The target is a bacterial DUF4160 domain-containing protein: MPTLKHFRHCRLTIYPNEHGTPHFHLEFVDGDRCSVAIETLEILIGEVRPARKMTEALAWAGENRELLLEKWEEITR

The starting binder is an antibody Fv: VH: QVQLQQSGPRLVRPSQTLSLTCAISGDSYSIYLYWLSWIRQSPSRGLEWLGRTLLVSVGFNDYAVSVKSRITVNPDTSRNQFTLQLNSVTPEDTALYYCARFFIPKRAFDIWGQGTLVTVSS VL: QSALTQPASVSGSPGQSITISCTGTSSDVGGYNRVSWYQQHPDKAPKVLLYENKKLGSGVSSRFSGSKSGNTASLTISGLQAEDQADYHCSSRFPDDYAVFGGGTKLTVL

Here is the predicted structure of the unmutated complex.
């Protein structure tokens, strides 16, 4: 389970055996979870409330989009 | 329609602090996908990025190397605003100041405020 | 002065194509696809034209196009029109600054 980054309130993970749009998962300490498209930073599946708790993770993902795409290709081969 | 509306004094004396406010109105998308930034423009320097913040309860700030010793950018989540404070100004800080939002997915400043011409002089 | 180099001015006649260059280094232009371009008419705020080197901003005409070769990004305006007369700015990220701008190019339509 390749967690790529830990944040104060969640962890960011890319799982093996995934298909379709390149994405990562956010799993929050309170049990909320979602998947997020790497290119657009849009939620694909799931719900996170309040949405502002995603801010740290999404800002980091935007700064690291190239790394995340490289890891997607590496992990989902 | 998201709009950025600027306010603040237009004349500041040397050695004082320049303070500007940018208010964000309209909402077609969550504010968590934007870096909220200050950019200034002068004939001698062109457009110059100064700094940025996220509009969250735990502030994240980055500042341009050229001004990092004098600048503070503060979010105000309760008023949906952010501020610029630039300390110890000189006449070389005279410029047209913009706030702008950097849309993280596109890596571009997609919405700009109207601009505030700030003059620093005695 | 400016971290990204643009020509100070360019000119063209209606219907022609013109190209504005933005030259940096591998650290800001050459190694990434993150140059953005802005149009600024007199007394107006800049407006985004292109992002990620070549993608059109919302509502922007396809007469505007972008490319990159080595450490130089380029904005091309085809079918030049009088309303294209404006200042044009490129922008990218540097290692220590999250945005930097070119010096700007004044386009005159003759």
């Amino acid at each position: 389970m390749p967690t790529l980054k830990h944040f104060r309130h969640c962890r960011l993970t890319i799982y093996p055996n995934e298909h379709g749009t390149p994405h990562f998962h956010l799993e929050f300490v309170d049990g909320d979870r979602c998947s997020v498209a790497i290119e657009t930073l849009e939620i694909l599946i799931g719900e996170v409330r309040p949405a502002r708790k995603m801010t740290e993770a999404l800002a980091w993902a935007g700064e690291n989009r190239e790394l995340l795409l490289e890891k997607w290709e590496e992990i989902t081969r | 329609q998201v709009q950025l509306q600027q306010s603040g004094p237009r004349l500041v004396r040397p050695s004082q602090t320049l303070s500007l406010t940018c208010a964000i109105s309209g909402d077609s998308y969550s504010i968590y996908l934007y870096w909220l930034s200050w950019i200034r423009q002068s004939p001698s320097r062109g457009l110059e990025w100064l700094g940025r913040t996220l509009l969250v309860s735990v502030g994240f700030n980055d500042y341009a190397v050229s001004v990092k010793s004098r600048i503070t950018v503060n979010p105000d989540t309760s008023r949906n605003q952010f501020t610029l404070q630039l300390n110890s100004v000189t006449p070389e800080d005279t410029a047209l100041y913009y706030c702008a939002r950097f849309f993280i997915p596109k890596r571009a400043f997609d919405i700009w405020g109207q601009g505030t011409l700030v003059t620093v002089s005695s | 002065q400016s971290a990204l180099t643009q020509p100070a001015s360019v000119s063209g006649s209606p219907g022609q194509s013109i190209t504005i260059s933005c030259t940096g280094t591998s650290s800001d232009v050459g190694g990434y696809n993150r140059v953005s371009w802005y149009q600024q008419h007199p007394d107006k705020a800049p407006k985004v034209l292109l992002y990620e080197n070549k993608k059109l901003g919302s509502g922007v005409s396809s007469r505007f196009s972008g490319s990159k070769s080595g450490n130089t990004a380029s904005l091309t305006i085809s079918g030049l029109q009088a309303e294209d007369q404006a200042d044009y700015h490129c922008s990218s990220r540097f290692p220590d600054d999250y945005a930097v701008f070119g010096g700007g190019t004044k386009l005159t339509v003759l």

The site is mostly helical, comprising target Ala51, Arg52, Met54, Thr55, Glu56, Leu58, Ala59, Gly62, Glu63, Arg65 and Glu66, plus loop residues Glu39, Thr40 and Leu41. Antibody residues are labelled heavy or light and numbered sequentially along each chain.

All structures and binding outcomes here come from computer modelling rather than measurement. Each candidate is made from, and compared with, the parent, meaning the best design so far.

## Candidate 1: heavy 107

Heavy Arg107 forms a salt bridge with target Glu66, hydrogen-bonds to the Gly62 backbone and lies near the like-charged Arg65. What does changing arginine 107 to leucine do?

Prediction: Computed binding goes down sharply, and the antibody cannot be placed reliably. Losing the polar bonds probably outweighs any relief from charge repulsion.

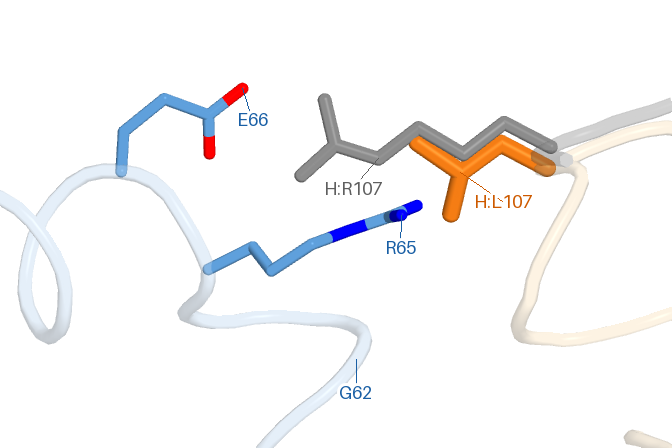
Heavy arginine 107 (gray) to leucine (orange), with target Gly62, Arg65 and Glu66 (blue). The close-ups each come from a single predicted structure, whose polar contacts are dashed; some don't hold up in repeat predictions, and the text doesn't count them.

## Candidate 2: heavy 54

Heavy Leu54, in CDR-H2, rests against target Thr55 and Ala59. How does leucine 54 to isoleucine fare?

Prediction: It is expected to hurt greatly, and no dependable binding mode emerges. The two residues are similarly hydrophobic, so side-chain shape may matter here.

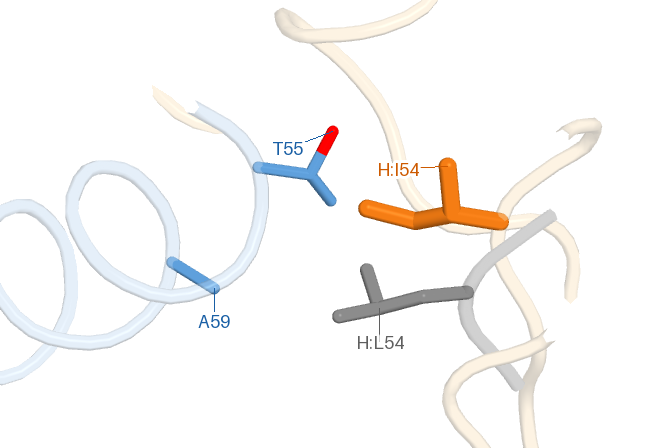
Heavy leucine 54 to isoleucine, with target Thr55 and Ala59.

## Candidate 3: light 98

Light Tyr98, in CDR-L3, lies against target Glu63. What follows from changing tyrosine 98 to lysine?

Prediction: The candidate is far inferior by the score, and its placement is uncertain. Lysine could in principle pair with glutamate, but apparently cannot replace the broad aromatic ring.

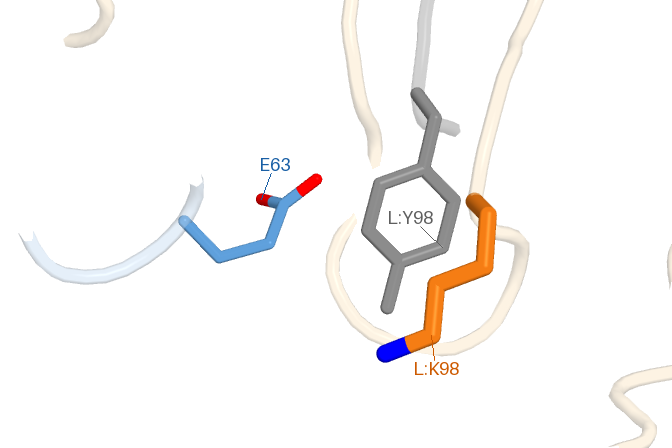
Light tyrosine 98 to lysine, with target Glu63.

## Candidate 4: heavy 105 and light 93

Heavy Pro105 touches target Leu41 and makes a backbone hydrogen bond to Arg65, while light Arg93 salt-bridges target Glu63. What about proline 105 to glutamate together with arginine 93 to lysine?

Prediction: The pair is expected to reduce affinity greatly, leaving no trustworthy structure. Losing proline's rigidity or arginine's reach could be responsible, but the effects cannot be separated.

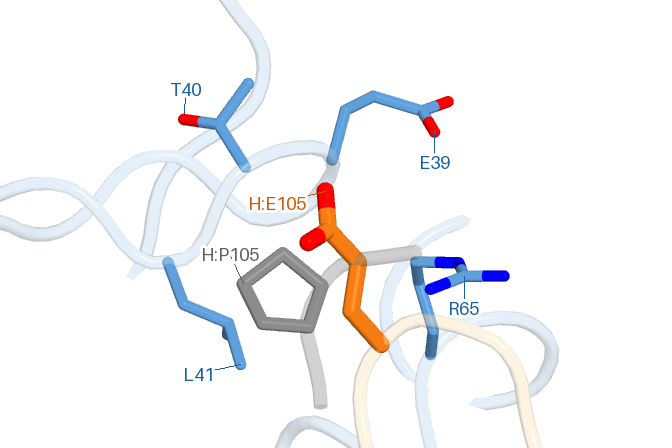
Heavy proline 105 to glutamate, with target Glu39, Thr40, Leu41 and Arg65.

## Candidate 5: heavy 32

Heavy Tyr32, in CDR-H1, leans on target Leu58. What is the effect of tyrosine 32 to isoleucine?

Prediction: Computed binding goes up, and this becomes the parent. Heavy Ile32 keeps target Leu58, adds Ala51 and Arg52, and makes a backbone hydrogen bond to Thr55. Heavy Val56 also reaches target Arg52, though heavy Arg107 loses its bond to target Gly62. The smaller side chain may let the loop settle closer to the helix.

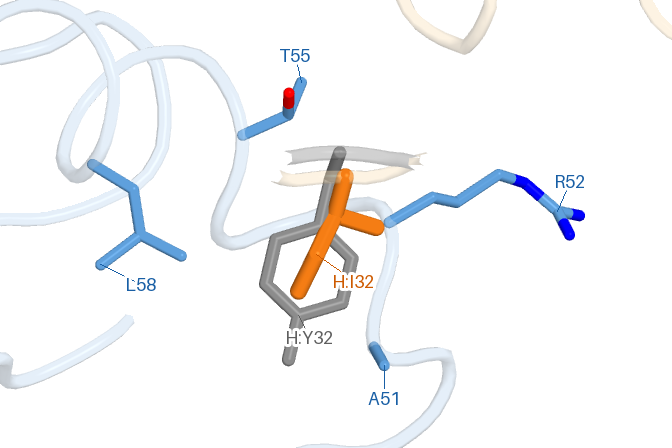
Heavy tyrosine 32 to isoleucine, with target Ala51, Arg52, Thr55 and Leu58.

## Candidate 6: heavy 57 and 60

Heavy Ser57 only grazes target Arg52 and Thr55, and heavy Phe60 sits against target Glu56. How do serine 57 to valine and phenylalanine 60 to lysine fare together?

Prediction: The pair is expected to help, and both carry forward. Heavy Val57 presses on target Thr55, while heavy Lys60 keeps the contact with target Glu56 and adds a salt bridge to it. Closer packing, complementary charge or both may contribute.

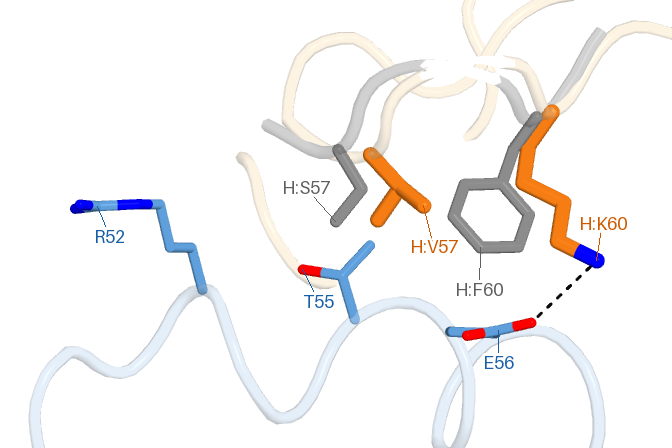
Heavy serine 57 to valine and phenylalanine 60 to lysine, with target Arg52, Thr55 and Glu56.

## Candidate 7: light 98

Light Tyr98 still contacts target Glu63. What does tyrosine 98 to aspartate do?

Prediction: Computed binding drops steeply, with no reliable arrangement of the complex. Repulsion from target Glu63 is plausible, but since lysine also fares badly, loss of the ring is the likelier common cause.

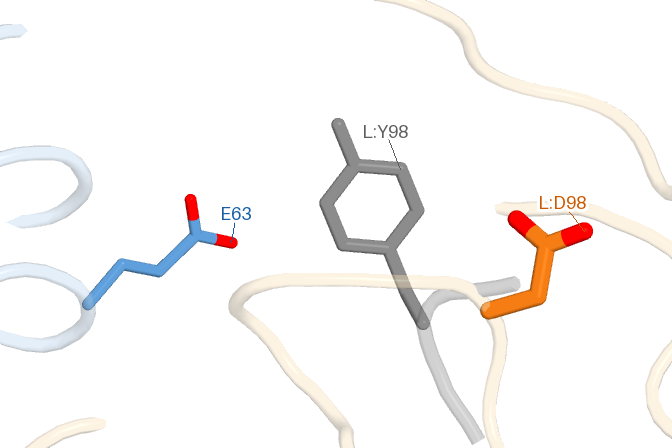
Light tyrosine 98 to aspartate, overlaid on the parent's pose, with target Glu63.

## Candidate 8: heavy 105 and 107

In CDR-H3, heavy Pro105 engages target Leu41 and Arg65, and heavy Arg107 pairs with target Glu66. What comes of proline 105 to methionine plus arginine 107 to proline?

Prediction: By the score, this is far inferior. Heavy Met105 contacts target Leu41 and Glu42, but heavy Pro107 merely brushes target Arg65. The old hydrogen bond and salt bridge disappear, and heavy Ile32 and Leu33 lose target Leu58. New light-chain bonds to target Glu63 and Glu66 apparently cannot compensate. Moving the proline may reshape the loop, though neither substitution can be blamed alone.

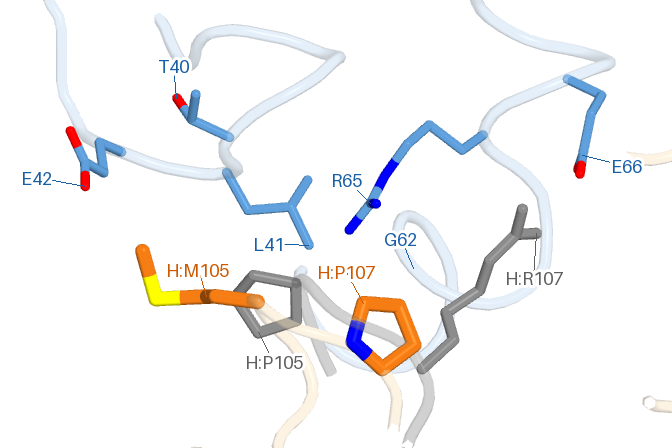
Heavy proline 105 to methionine and arginine 107 to proline, with target Thr40, Leu41, Glu42, Gly62, Arg65 and Glu66.

## Candidate 9: heavy 56

Heavy Val56, in CDR-H2, touches target Arg52 and Thr55. How does valine 56 to phenylalanine compare?

Prediction: It is expected to enhance affinity and joins the parent. Heavy Phe56 retains only target Arg52, whose flat charged group may suit an aromatic ring. Elsewhere, heavy Arg107 regains its bond to target Gly62 and settles against Arg65, while light Arg34 hydrogen-bonds to the backbone of target Glu63.

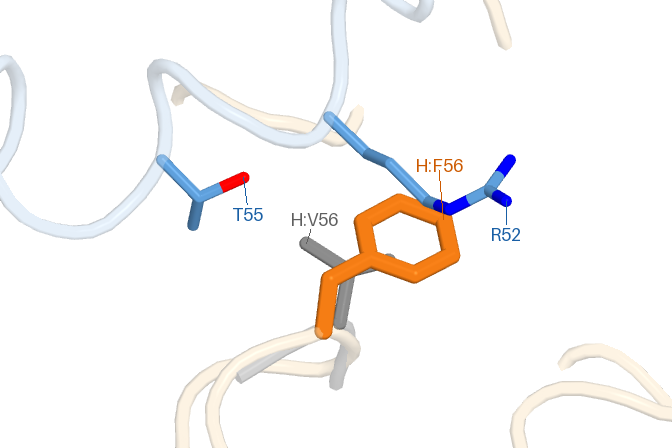
Heavy valine 56 to phenylalanine, with target Arg52 and Thr55.

## Candidate 10: heavy 33

Heavy Leu33 spans target Leu41 in the loop and Leu58 in the helix. What happens with leucine 33 to phenylalanine?

Prediction: Computed binding goes down. Heavy Phe33 keeps target Leu58 but loses Leu41, suggesting that a rigid ring fits less well between the two.

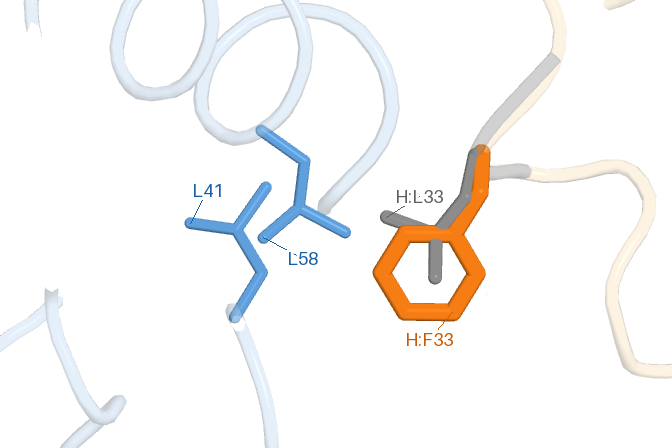
Heavy leucine 33 to phenylalanine, with target Leu41 and Leu58.

## Candidate 11: heavy 60

In the current parent, heavy Lys60 makes only glancing contact with target Glu56. What does lysine 60 to methionine change?

Prediction: The substitution is expected to hurt. Heavy Met60 finds no lasting contact. Heavy Arg52 and light Tyr32 and Tyr98 gain contacts around target Glu63 and Glu66, but light Arg34 loses bonds there, and heavy Arg107 releases target Gly62. A positive charge near target Glu56 may be useful even without close contact.

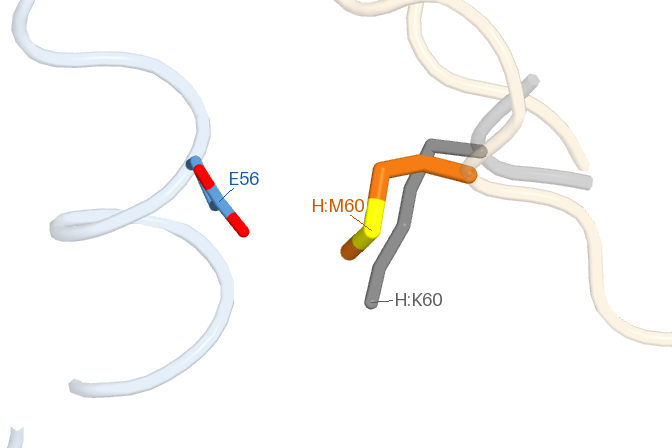
Heavy lysine 60 to methionine, with target Glu56.

## Candidate 12: heavy 32 and 104

Heavy Ile32 lies across target Ala51, Arg52, Thr55 and Leu58, and heavy Ile104 meets target Ala59. What results from isoleucine 32 to tyrosine with isoleucine 104 to phenylalanine?

Prediction: A large reduction in affinity is expected. Heavy Tyr32 reaches the same target residues, meeting Thr55 through a backbone hydrogen bond, and heavy Phe104 adds target Thr55 and Leu58. Heavy Trp35 and Arg52 gain bonds to target Glu63, but heavy Leu33, Leu54 and Arg107 lose packing against target Leu41, Ala59 and Arg65, respectively. The bulkier rings may displace their neighbours, although the contacts do not explain the size of the drop.

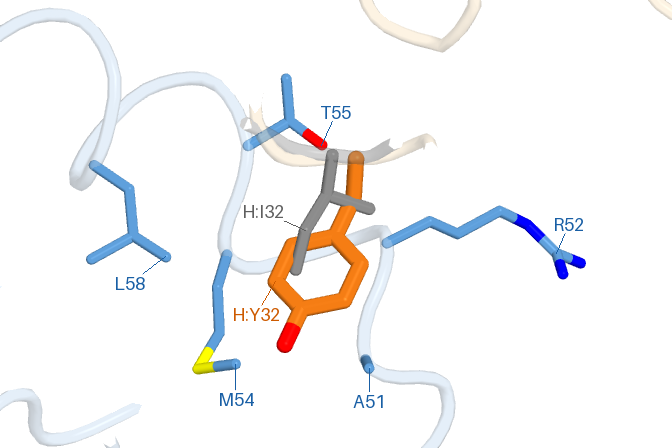
Heavy isoleucine 32 to tyrosine, with target Ala51, Arg52, Met54, Thr55 and Leu58.

## Candidate 13: heavy 54

Heavy Leu54 still covers target Thr55 and Ala59. What about leucine 54 to lysine?

Prediction: Computed binding falls a long way, and the complex has no convincing geometry. Burying a charge is probably costly in a spot that seems fitted to leucine's shape.

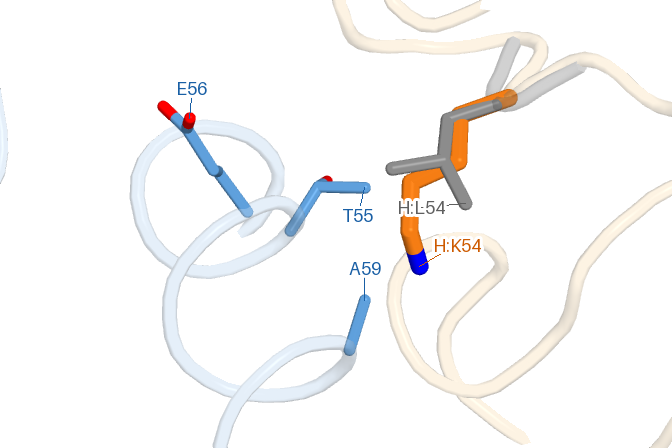
Heavy leucine 54 to lysine, overlaid on the parent's pose, with target Thr55, Glu56 and Ala59.

## Candidate 14: heavy 54 and 106

Heavy Leu54 contacts target Thr55 and Ala59, while heavy Lys106 hardly reaches target Arg65. How does leucine 54 to phenylalanine fare alongside lysine 106 to glutamine?

Prediction: Together they are expected to hurt severely, and the binding mode is unresolved. This fits a need for leucine at heavy 54, but the glutamine may also contribute.

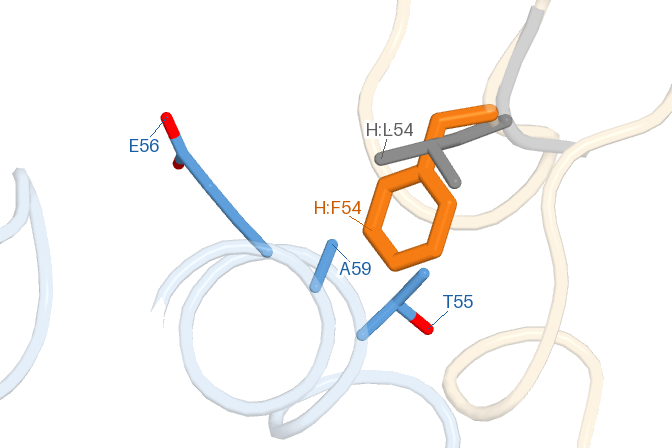
Heavy leucine 54 to phenylalanine, overlaid on the parent's pose, with target Thr55, Glu56 and Ala59.

## Candidate 15: heavy 56

Heavy Phe56 rests on target Arg52. What is the effect of phenylalanine 56 to leucine?

Prediction: This candidate is inferior by the score. Heavy Leu56 still touches target Arg52, but heavy Ile32 no longer does, and heavy Lys60 replaces heavy Val57 against target Glu56. With valine and leucine both behind phenylalanine, an aromatic face seems more useful here than hydrophobicity alone.

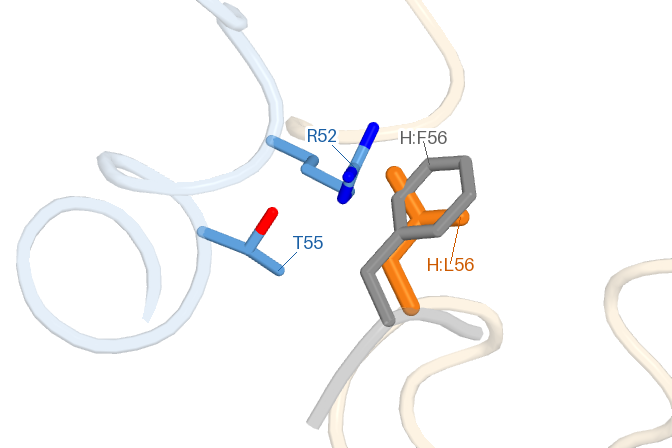
Heavy phenylalanine 56 to leucine, with target Arg52 and Thr55.

## What does this target want from a binder?

The best design overall is candidate 9, far superior to the start by the score: VH: QVQLQQSGPRLVRPSQTLSLTCAISGDSYSIILYWLSWIRQSPSRGLEWLGRTLLFVVGKNDYAVSVKSRITVNPDTSRNQFTLQLNSVTPEDTALYYCARFFIPKRAFDIWGQGTLVTVSS VL: QSALTQPASVSGSPGQSITISCTGTSSDVGGYNRVSWYQQHPDKAPKVLLYENKKLGSGVSSRFSGSKSGNTASLTISGLQAEDQADYHCSSRFPDDYAVFGGGTKLTVL

It carries four heavy-chain substitutions: tyrosine 32 to isoleucine, valine 56 to phenylalanine, serine 57 to valine and phenylalanine 60 to lysine.

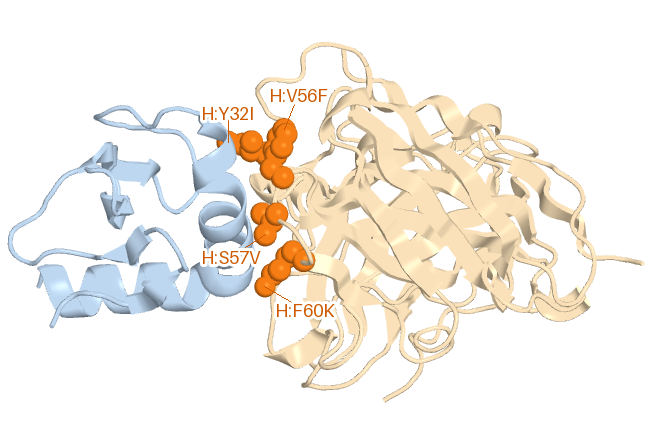
The final complex, with the target pale blue, the antibody pale orange and the substituted side chains as orange spheres.

The predictions favor closely fitting aliphatic side chains along the target surface from Ala51 to Ala59: isoleucine at heavy 32 and 104, and leucine at heavy 33 and 54. Heavy Trp35 also covers target Ala59, though it is never varied. An aromatic ring is preferred at heavy 56, against target Arg52. Heavy Val57 and Lys60 are favored as a pair near target Thr55 and Glu56.

Around target Glu63, Arg65 and Glu66, the modelled interface relies on complementary charge. Heavy Arg107 and light Arg34 and Arg93 meet the glutamates, while light Glu52 pairs with the arginine. Heavy Pro105 links this region to target Leu41.

The predictions disfavor altering heavy Leu54, even conservatively, removing the positive charge at heavy 60 or 107, and putting aromatic rings at heavy 32 or 33. They also disfavor either charge in place of light Tyr98, although it is not among the final design's main contacts. Replacements at heavy 104, heavy 105 and light 93 fare badly in pairs, so their individual costs remain uncertain.